Designing a nanobody against a START-like domain protein

Our target is a START-like domain-containing protein from Bacteroidota, possibly a single domain of it: MRRKIELEYIFSSSVKVLFSRLSTPAGLSEWFADDVFQKGNQFIFIWNGSEQPATLVELKSNAVVRFRWDDAEEEDEYFEFNIHVEPLTGDVALIITDFADEDEVNDTIELWNKQMDILHRNLGA

Our binder is a nanobody of 118 residues, which begins as: QWQLVESGGGLVQAGGSLRLSCTASGFKKRIPYMGWYRQTAGNEREWVAFINSRGKTNYADSVKGRFTISRDNAKNTVYLQMNSLKPEDTAVYYCATSRGKHRMDISWGQGTPVTVSS

Modelled complex:
Amino acid sequence: MRRKIELEYIFSSSVKVLFSRLSTPAGLSEWFADDVFQKGNQFIFIWNGSEQPATLVELKSNAVVRFRWDDAEEEDEYFEFNIHVEPLTGDVALIITDFADEDEVNDTIELWNKQMDILHRNLGA
Amino acid sequence: QWQLVESGGGLVQAGGSLRLSCTASGFKKRIPYMGWYRQTAGNEREWVAFINSRGKTNYADSVKGRFTISRDNAKNTVYLQMNSLKPEDTAVYYCATSRGKHRMDISWGQGTPVTVSS
Repeated sequence: MRRKIELEYIFSSSVKVLFSRLSTPAGLSEWFADDVFQKGNQFIFIWNGSEQPATLVELKSNAVVRFRWDDAEEEDEYFEFNIHVEPLTGDVALIITDFADEDEVNDTIELWNKQMDILHRNLGA
Repeated sequence: QWQLVESGGGLVQAGGSLRLSCTASGFKKRIPYMGWYRQTAGNEREWVAFINSRGKTNYADSVKGRFTISRDNAKNTVYLQMNSLKPEDTAVYYCATSRGKHRMDISWGQGTPVTVSS
């Protein structure tokens, strides 16, 4: 059984800069994957030489980037970056949505924590 | 400690077939992704195929239609059926596993050589 995971990370960068890191092959290749290519709506993520294709299923400027792995185990699974700005503080929050088996939830959270640490360093935040 | 053990490599004539297998042992839980890479002398390892635990497959363009990946989840074993082999398929073939959907962490076997003679 797959569980939906939602994680929140706070950034001091601008929304535009963060969005560019989440929505473009060049941006994603700086923190998320070793390399990224795009063919239409398909993004090809490279880790250790292997290609892992995903389909961009939703894109809202400066707000939402949603991908579905083409080899996803369940057809309704996705991973998503969603940007919110806190009204009172102006903090930029990134909400990550992902799916994981019950026994992989902690590993998945650790993976995102490591990737977000890389993104924070990339953005100087 | 877990291990990946490949078998089935060898010498085969062009146009022939070969079946590779790889068994993962020492794992506490299911392995989400299993697959194969190959490497020729002087080159980086080239991805060949992956299969998830529900049987969904993904192949490199160079092998589509000729190679078939499959797995037996009860045995933690992945297979690569290689048909219509060409001399350019000559390589050391490595079993690979990945923990996550984002294939950041790859574990490798020791490799099994395949030679396709013309």

We number residues sequentially along each chain, not by an antibody scheme. All the structures and binding effects are computed rather than measured.

The site on the target is rich in acids, among them D71, E73, D98, E104 and D107. It also has an aromatic and aliphatic cluster, formed by F32, W47, W69, L111 and W112, and a stretch of loop and strand from N48 to P53. Each round makes one replacement in the best design so far, and we carry it forward only if predicted binding improves.

We begin in the binder's CDR3. With M104G in place, predicted binding is weaker than for the starting design. The methionine rests against the target's F32, W47, L111 and Q115, and its backbone hydrogen-bonds to N48. Glycine only grazes the target's W47, and the binder sits differently, probably because it has lost a hydrophobic anchor.

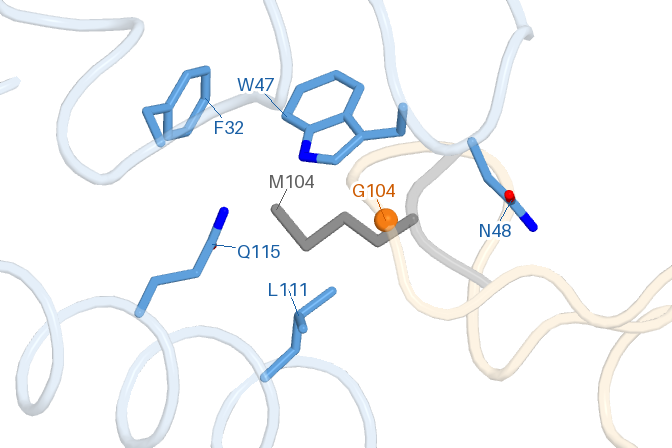
M104G, with the old side chain in gray, the new residue in orange and the target's F32, W47, N48, L111 and Q115 in blue. Each close-up shows one of several predicted models, with close polar atoms joined by dashes; the description keeps to bonds found in a majority of the models.

The R99H variant, also in CDR3, is expected to bind far less tightly than the starting design. Arginine forms a salt bridge with the target's D107. Histidine is shorter and mostly neutral, so it likely cannot keep that pairing, and the binder can no longer be placed reliably.

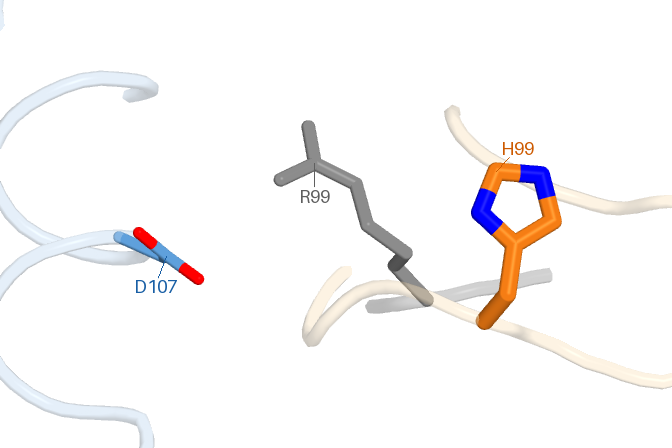
R99H beside the target's D107.

For I106E, further along CDR3, predicted affinity is compromised. Isoleucine lies against the target's N48, while with glutamate the binding arrangement is uncertain. An added negative charge plausibly suits this acidic surface poorly.

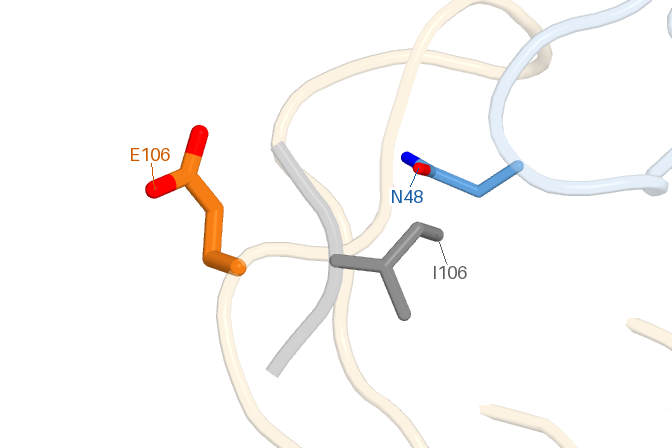
I106E laid onto the earlier design's pose, near the target's N48.

Y33W, in CDR1, is predicted to make the nanobody a less potent binder. Tyrosine leans on the target's D71. The larger ring may not fit there, but we have no dependable pose to check that against.

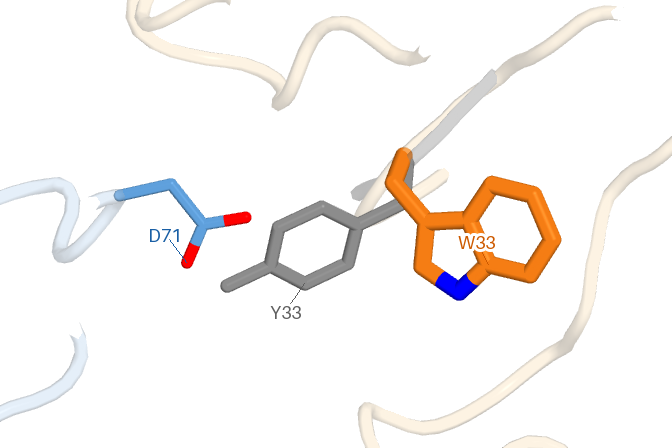
Y33W laid onto the earlier design's pose, near the target's D71.

If we make the replacement H102R in CDR3, the nanobody is predicted to bind far more strongly. Histidine sits in the target's hydrophobic cluster and hydrogen-bonds to W69 and D98. Arginine keeps most of that packing, forms a salt bridge with D98, and hydrogen-bonds to Q115 and the backbone of T108. Its long stem and charged tip seem to match a greasy pocket that contains an acid.

Elsewhere, the binder's R99 gains a salt bridge to the target's E110, while the binder's K101 loses its bridge to D98, and its R30 and S53 lose their bonds to the target's E73. We carry H102R forward in the best design so far.

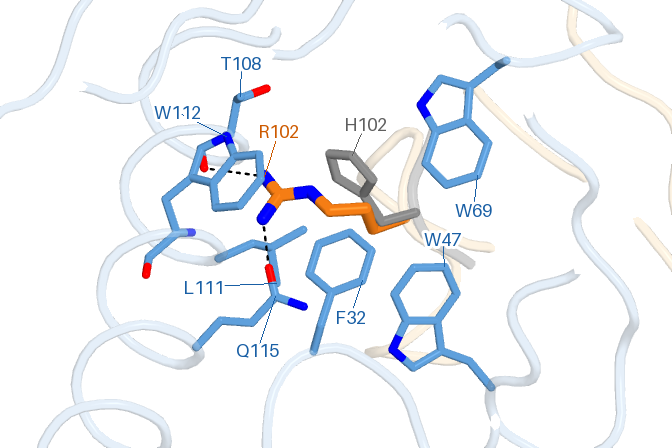
H102R among the target's F32, W47, W69, T108, L111, W112 and Q115.

The model suggests that R99L leaves affinity lower than for the H102R design. Here the arginine pairs with the target's D107 and E110, although it also lies near the positive K114. Leucine merely brushes the target's E104, and the binder's R30 loses its bridge to that acid. Apparently the salt bridges are worth more than relief from the like charge.

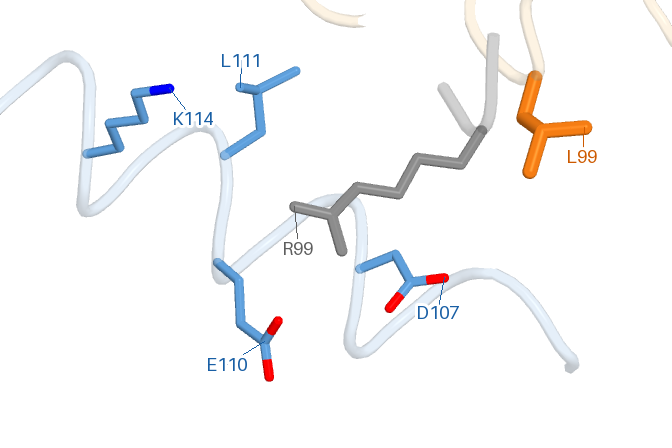
R99L with the target's D107, E110, L111 and K114.

With R103S in place in CDR3, computed binding is far weaker than for the best design so far. The arginine's backbone hydrogen-bonds to the target's N48 and Q52, while its side chain bonds to S50 and the E51 backbone and lies along Q52. Serine makes only glancing contact with the target's W47, N48 and L111, so that polar network is gone.

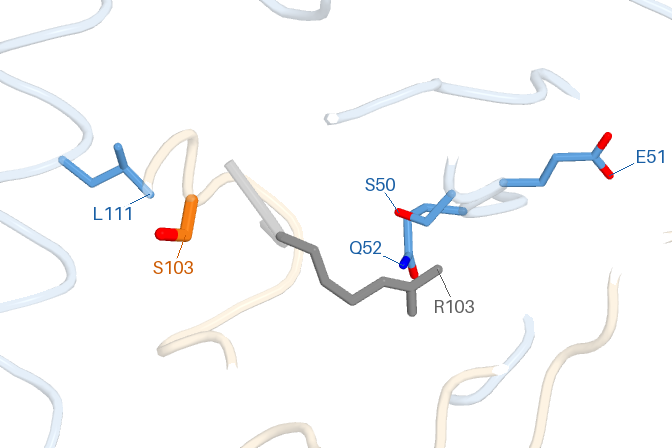
R103S with the target's S50, E51, Q52 and L111.

The R103P variant should, by prediction, bind far less tightly than the best design so far. Proline meets the target's W47 but makes none of arginine's hydrogen bonds, and its rigid backbone has no amide hydrogen to donate. The binder shifts, its R30 parting from the target's D101 and E104, and its Y37 losing a bond to the target's N48.

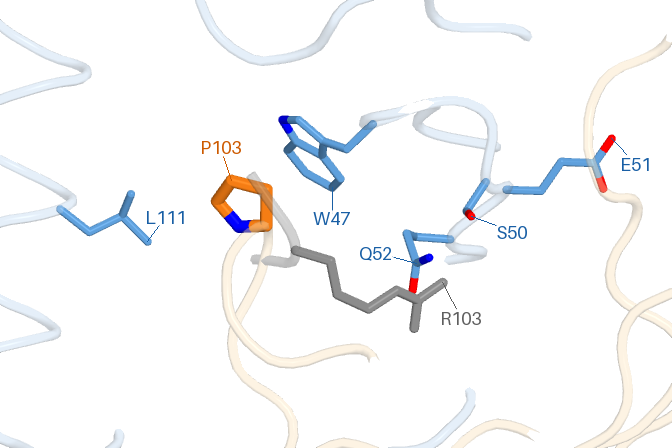
R103P with the target's W47, S50, E51, Q52 and L111.

For Y33V, back in CDR1, predicted affinity is severely compromised. In the best design so far, tyrosine hydrogen-bonds to the target's D71. Valine still touches D71 but has no hydroxyl to offer. The pose moves, and new framework contacts from the binder's Y37 and E44 do not appear to compensate. Since tryptophan also fares worse, both tyrosine's size and its hydroxyl may matter.

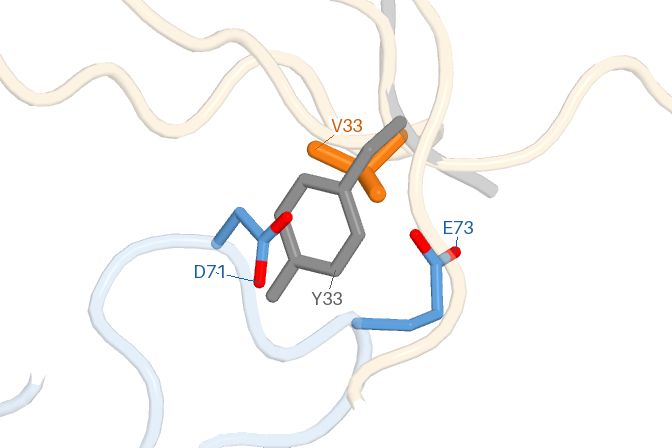
Y33V with the target's D71 and E73, the old binder laid onto the new pose.

R102W may, the model says, make the nanobody a less potent binder. Tryptophan nestles among the same hydrophobic target residues as arginine, but gives up the salt bridge to D98 and the hydrogen bonds to T108 and Q115. The binder's K101 takes up D98 again, yet filling the pocket seems to be only part of the job.

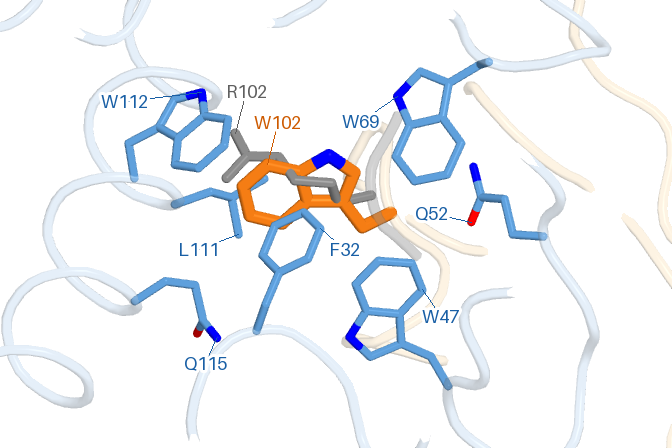
R102W among the target's F32, W47, Q52, W69, L111, W112 and Q115.

If we make the replacement R102S, we expect far weaker binding than for the best design so far. No trustworthy arrangement of the complex emerges. Serine presumably offers neither the bulk to fill the target's pocket nor the charge to pair with D98.

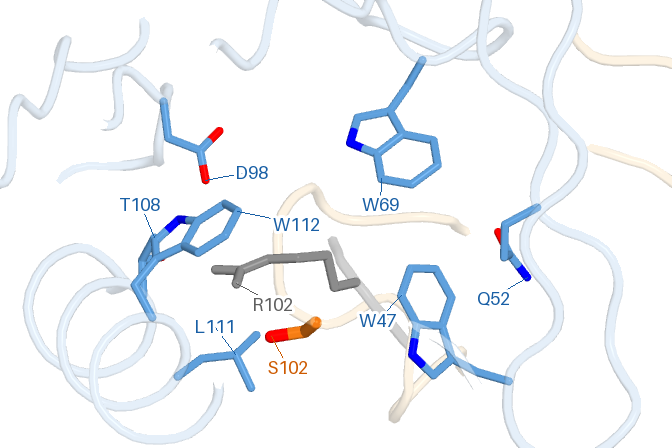
R102S with the target's W47, Q52, W69, D98, T108, L111 and W112.

The model suggests that R30G, in CDR1, leaves affinity about where it was. Arginine forms salt bridges with the target's D101 and E104, and glycine makes no lasting contact. The contacts alone do not explain why that loss costs so little, though salt bridges open to water often contribute only modestly. We keep R30.

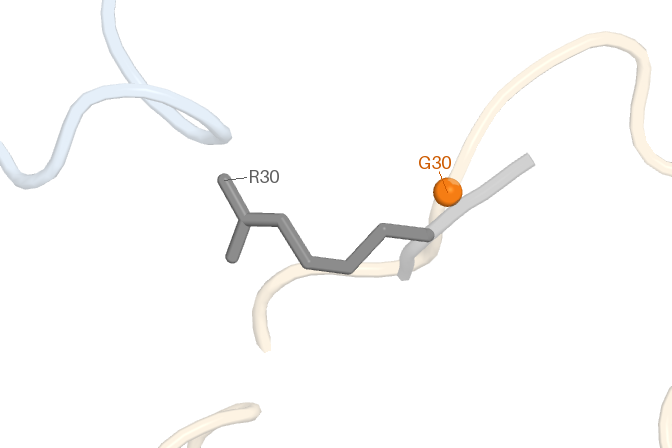
R30G, the old binder laid onto the new pose, with no target residue near enough to draw.

With R103W in place, modelled binding is far weaker than for the best design so far. Tryptophan keeps the backbone bond to the target's N48 and rests on S50, but loses the hydrogen bonds to S50, E51 and Q52. The binder's R99 also loses its bridge to the target's E110. Bulk seems no substitute for arginine's polar reach.

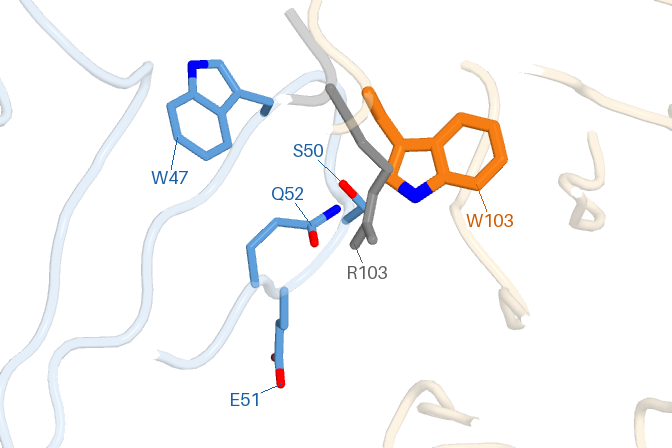
R103W with the target's W47, S50, E51 and Q52.

The M104S variant is expected to bind far less tightly than the best design so far. Methionine covers the target's W47, L111 and Q115, whereas with serine the binder's placement is in doubt. Together with the glycine round, this suggests a need for a sizeable nonpolar side chain.

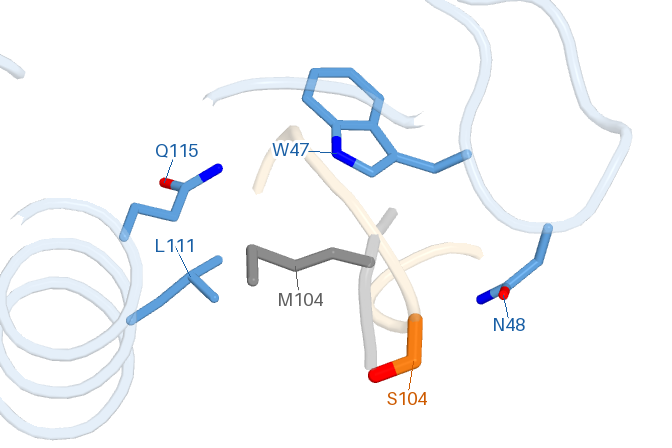
M104S with the target's W47, N48, L111 and Q115.

For S53R, in CDR2, predicted affinity is improved. In the best design so far, serine has no consistent partner. Arginine lies along the target's E73 and forms salt bridges with both E73 and E104, and the binder's neighbouring R54 gains a hydrogen bond to the E73 backbone. The binder's R30 loses its bridge to E104, and its I106 leaves the target's N48, but a long cation between these acids appears to be worth the trade. We carry S53R forward alongside H102R.

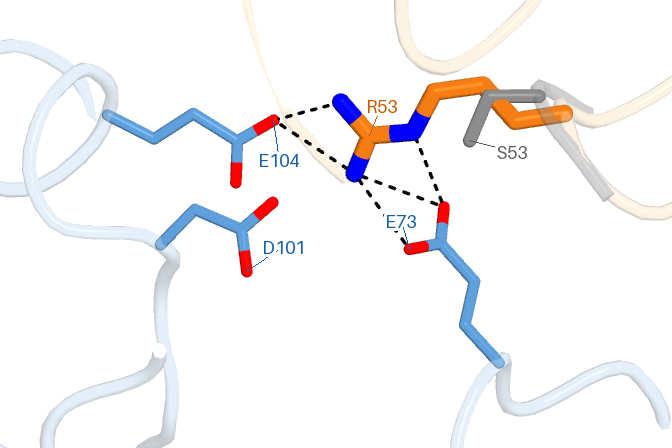
S53R with the target's E73, D101 and E104.

R103G is predicted to make the nanobody a far less potent binder than this new best design. Of arginine's contacts, glycine retains only the backbone bond to the target's N48. The binder's Y33 also loses the target's D71, and its K101 loses a backbone bond to the target's Q52. The R103 side chain may therefore help organize its surroundings too.

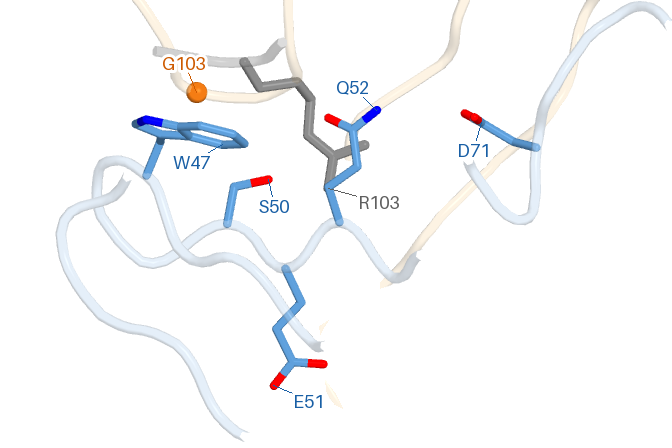
R103G with the target's W47, S50, E51, Q52 and D71.

If we make the replacement N58H in CDR2, the nanobody is predicted to bind about as strongly as the best design so far. Asparagine hydrogen-bonds to the target's E51 backbone, while histidine instead settles against P53 and D71. The binder's R103 also loses its backbone bond to the target's N48. Gains and losses seem to cancel, and we keep N58.

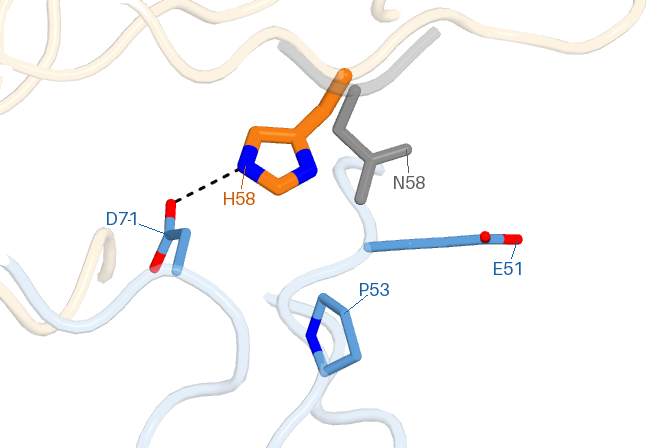
N58H with the target's E51, P53 and D71.

The best design overall carries S53R and H102R. Its interface is modelled with confidence, and it is predicted to bind far better than the starting design: QWQLVESGGGLVQAGGSLRLSCTASGFKKRIPYMGWYRQTAGNEREWVAFINRRGKTNYADSVKGRFTISRDNAKNTVYLQMNSLKPEDTAVYYCATSRGKRRMDISWGQGTPVTVSS

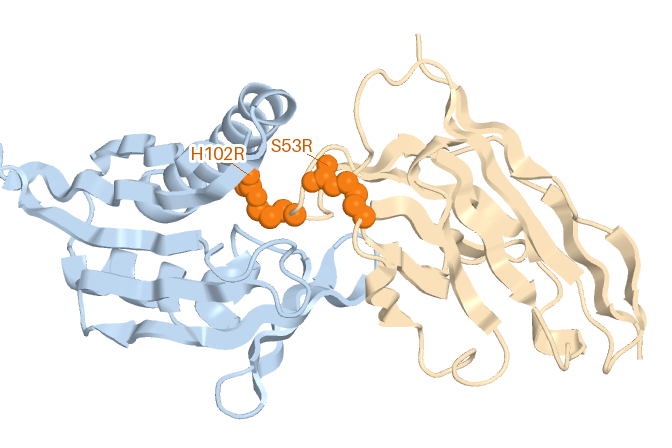
The whole final complex, with the target in pale blue, the binder in pale orange and the S53R and H102R side chains as orange spheres.

So what does this target want from a binder? Above all, the predictions favor a CDR3 that combines packing with well-placed positive charge. At binder position 102 they favor arginine, which both fills the target's hydrophobic pocket and reaches D98. At 103 they favor arginine again, bonding along the target's S50 to Q52, and at 104 a substantial nonpolar side chain such as methionine.

Around that core, the predictions favor the binder's R99 facing the target's D107 and E110, its R53 between the target's E73 and E104, and its Y33 against the target's D71. Binder positions 30 and 58 each tolerate the one replacement tried, so not every salt bridge or hydrogen bond carries equal weight. The predictions advise against shrinking the side chains at 102 to 104, trading the arginines of CDR3 for uncharged bulk or proline, swapping Y33 for a much larger or smaller residue, and putting an acid at 106.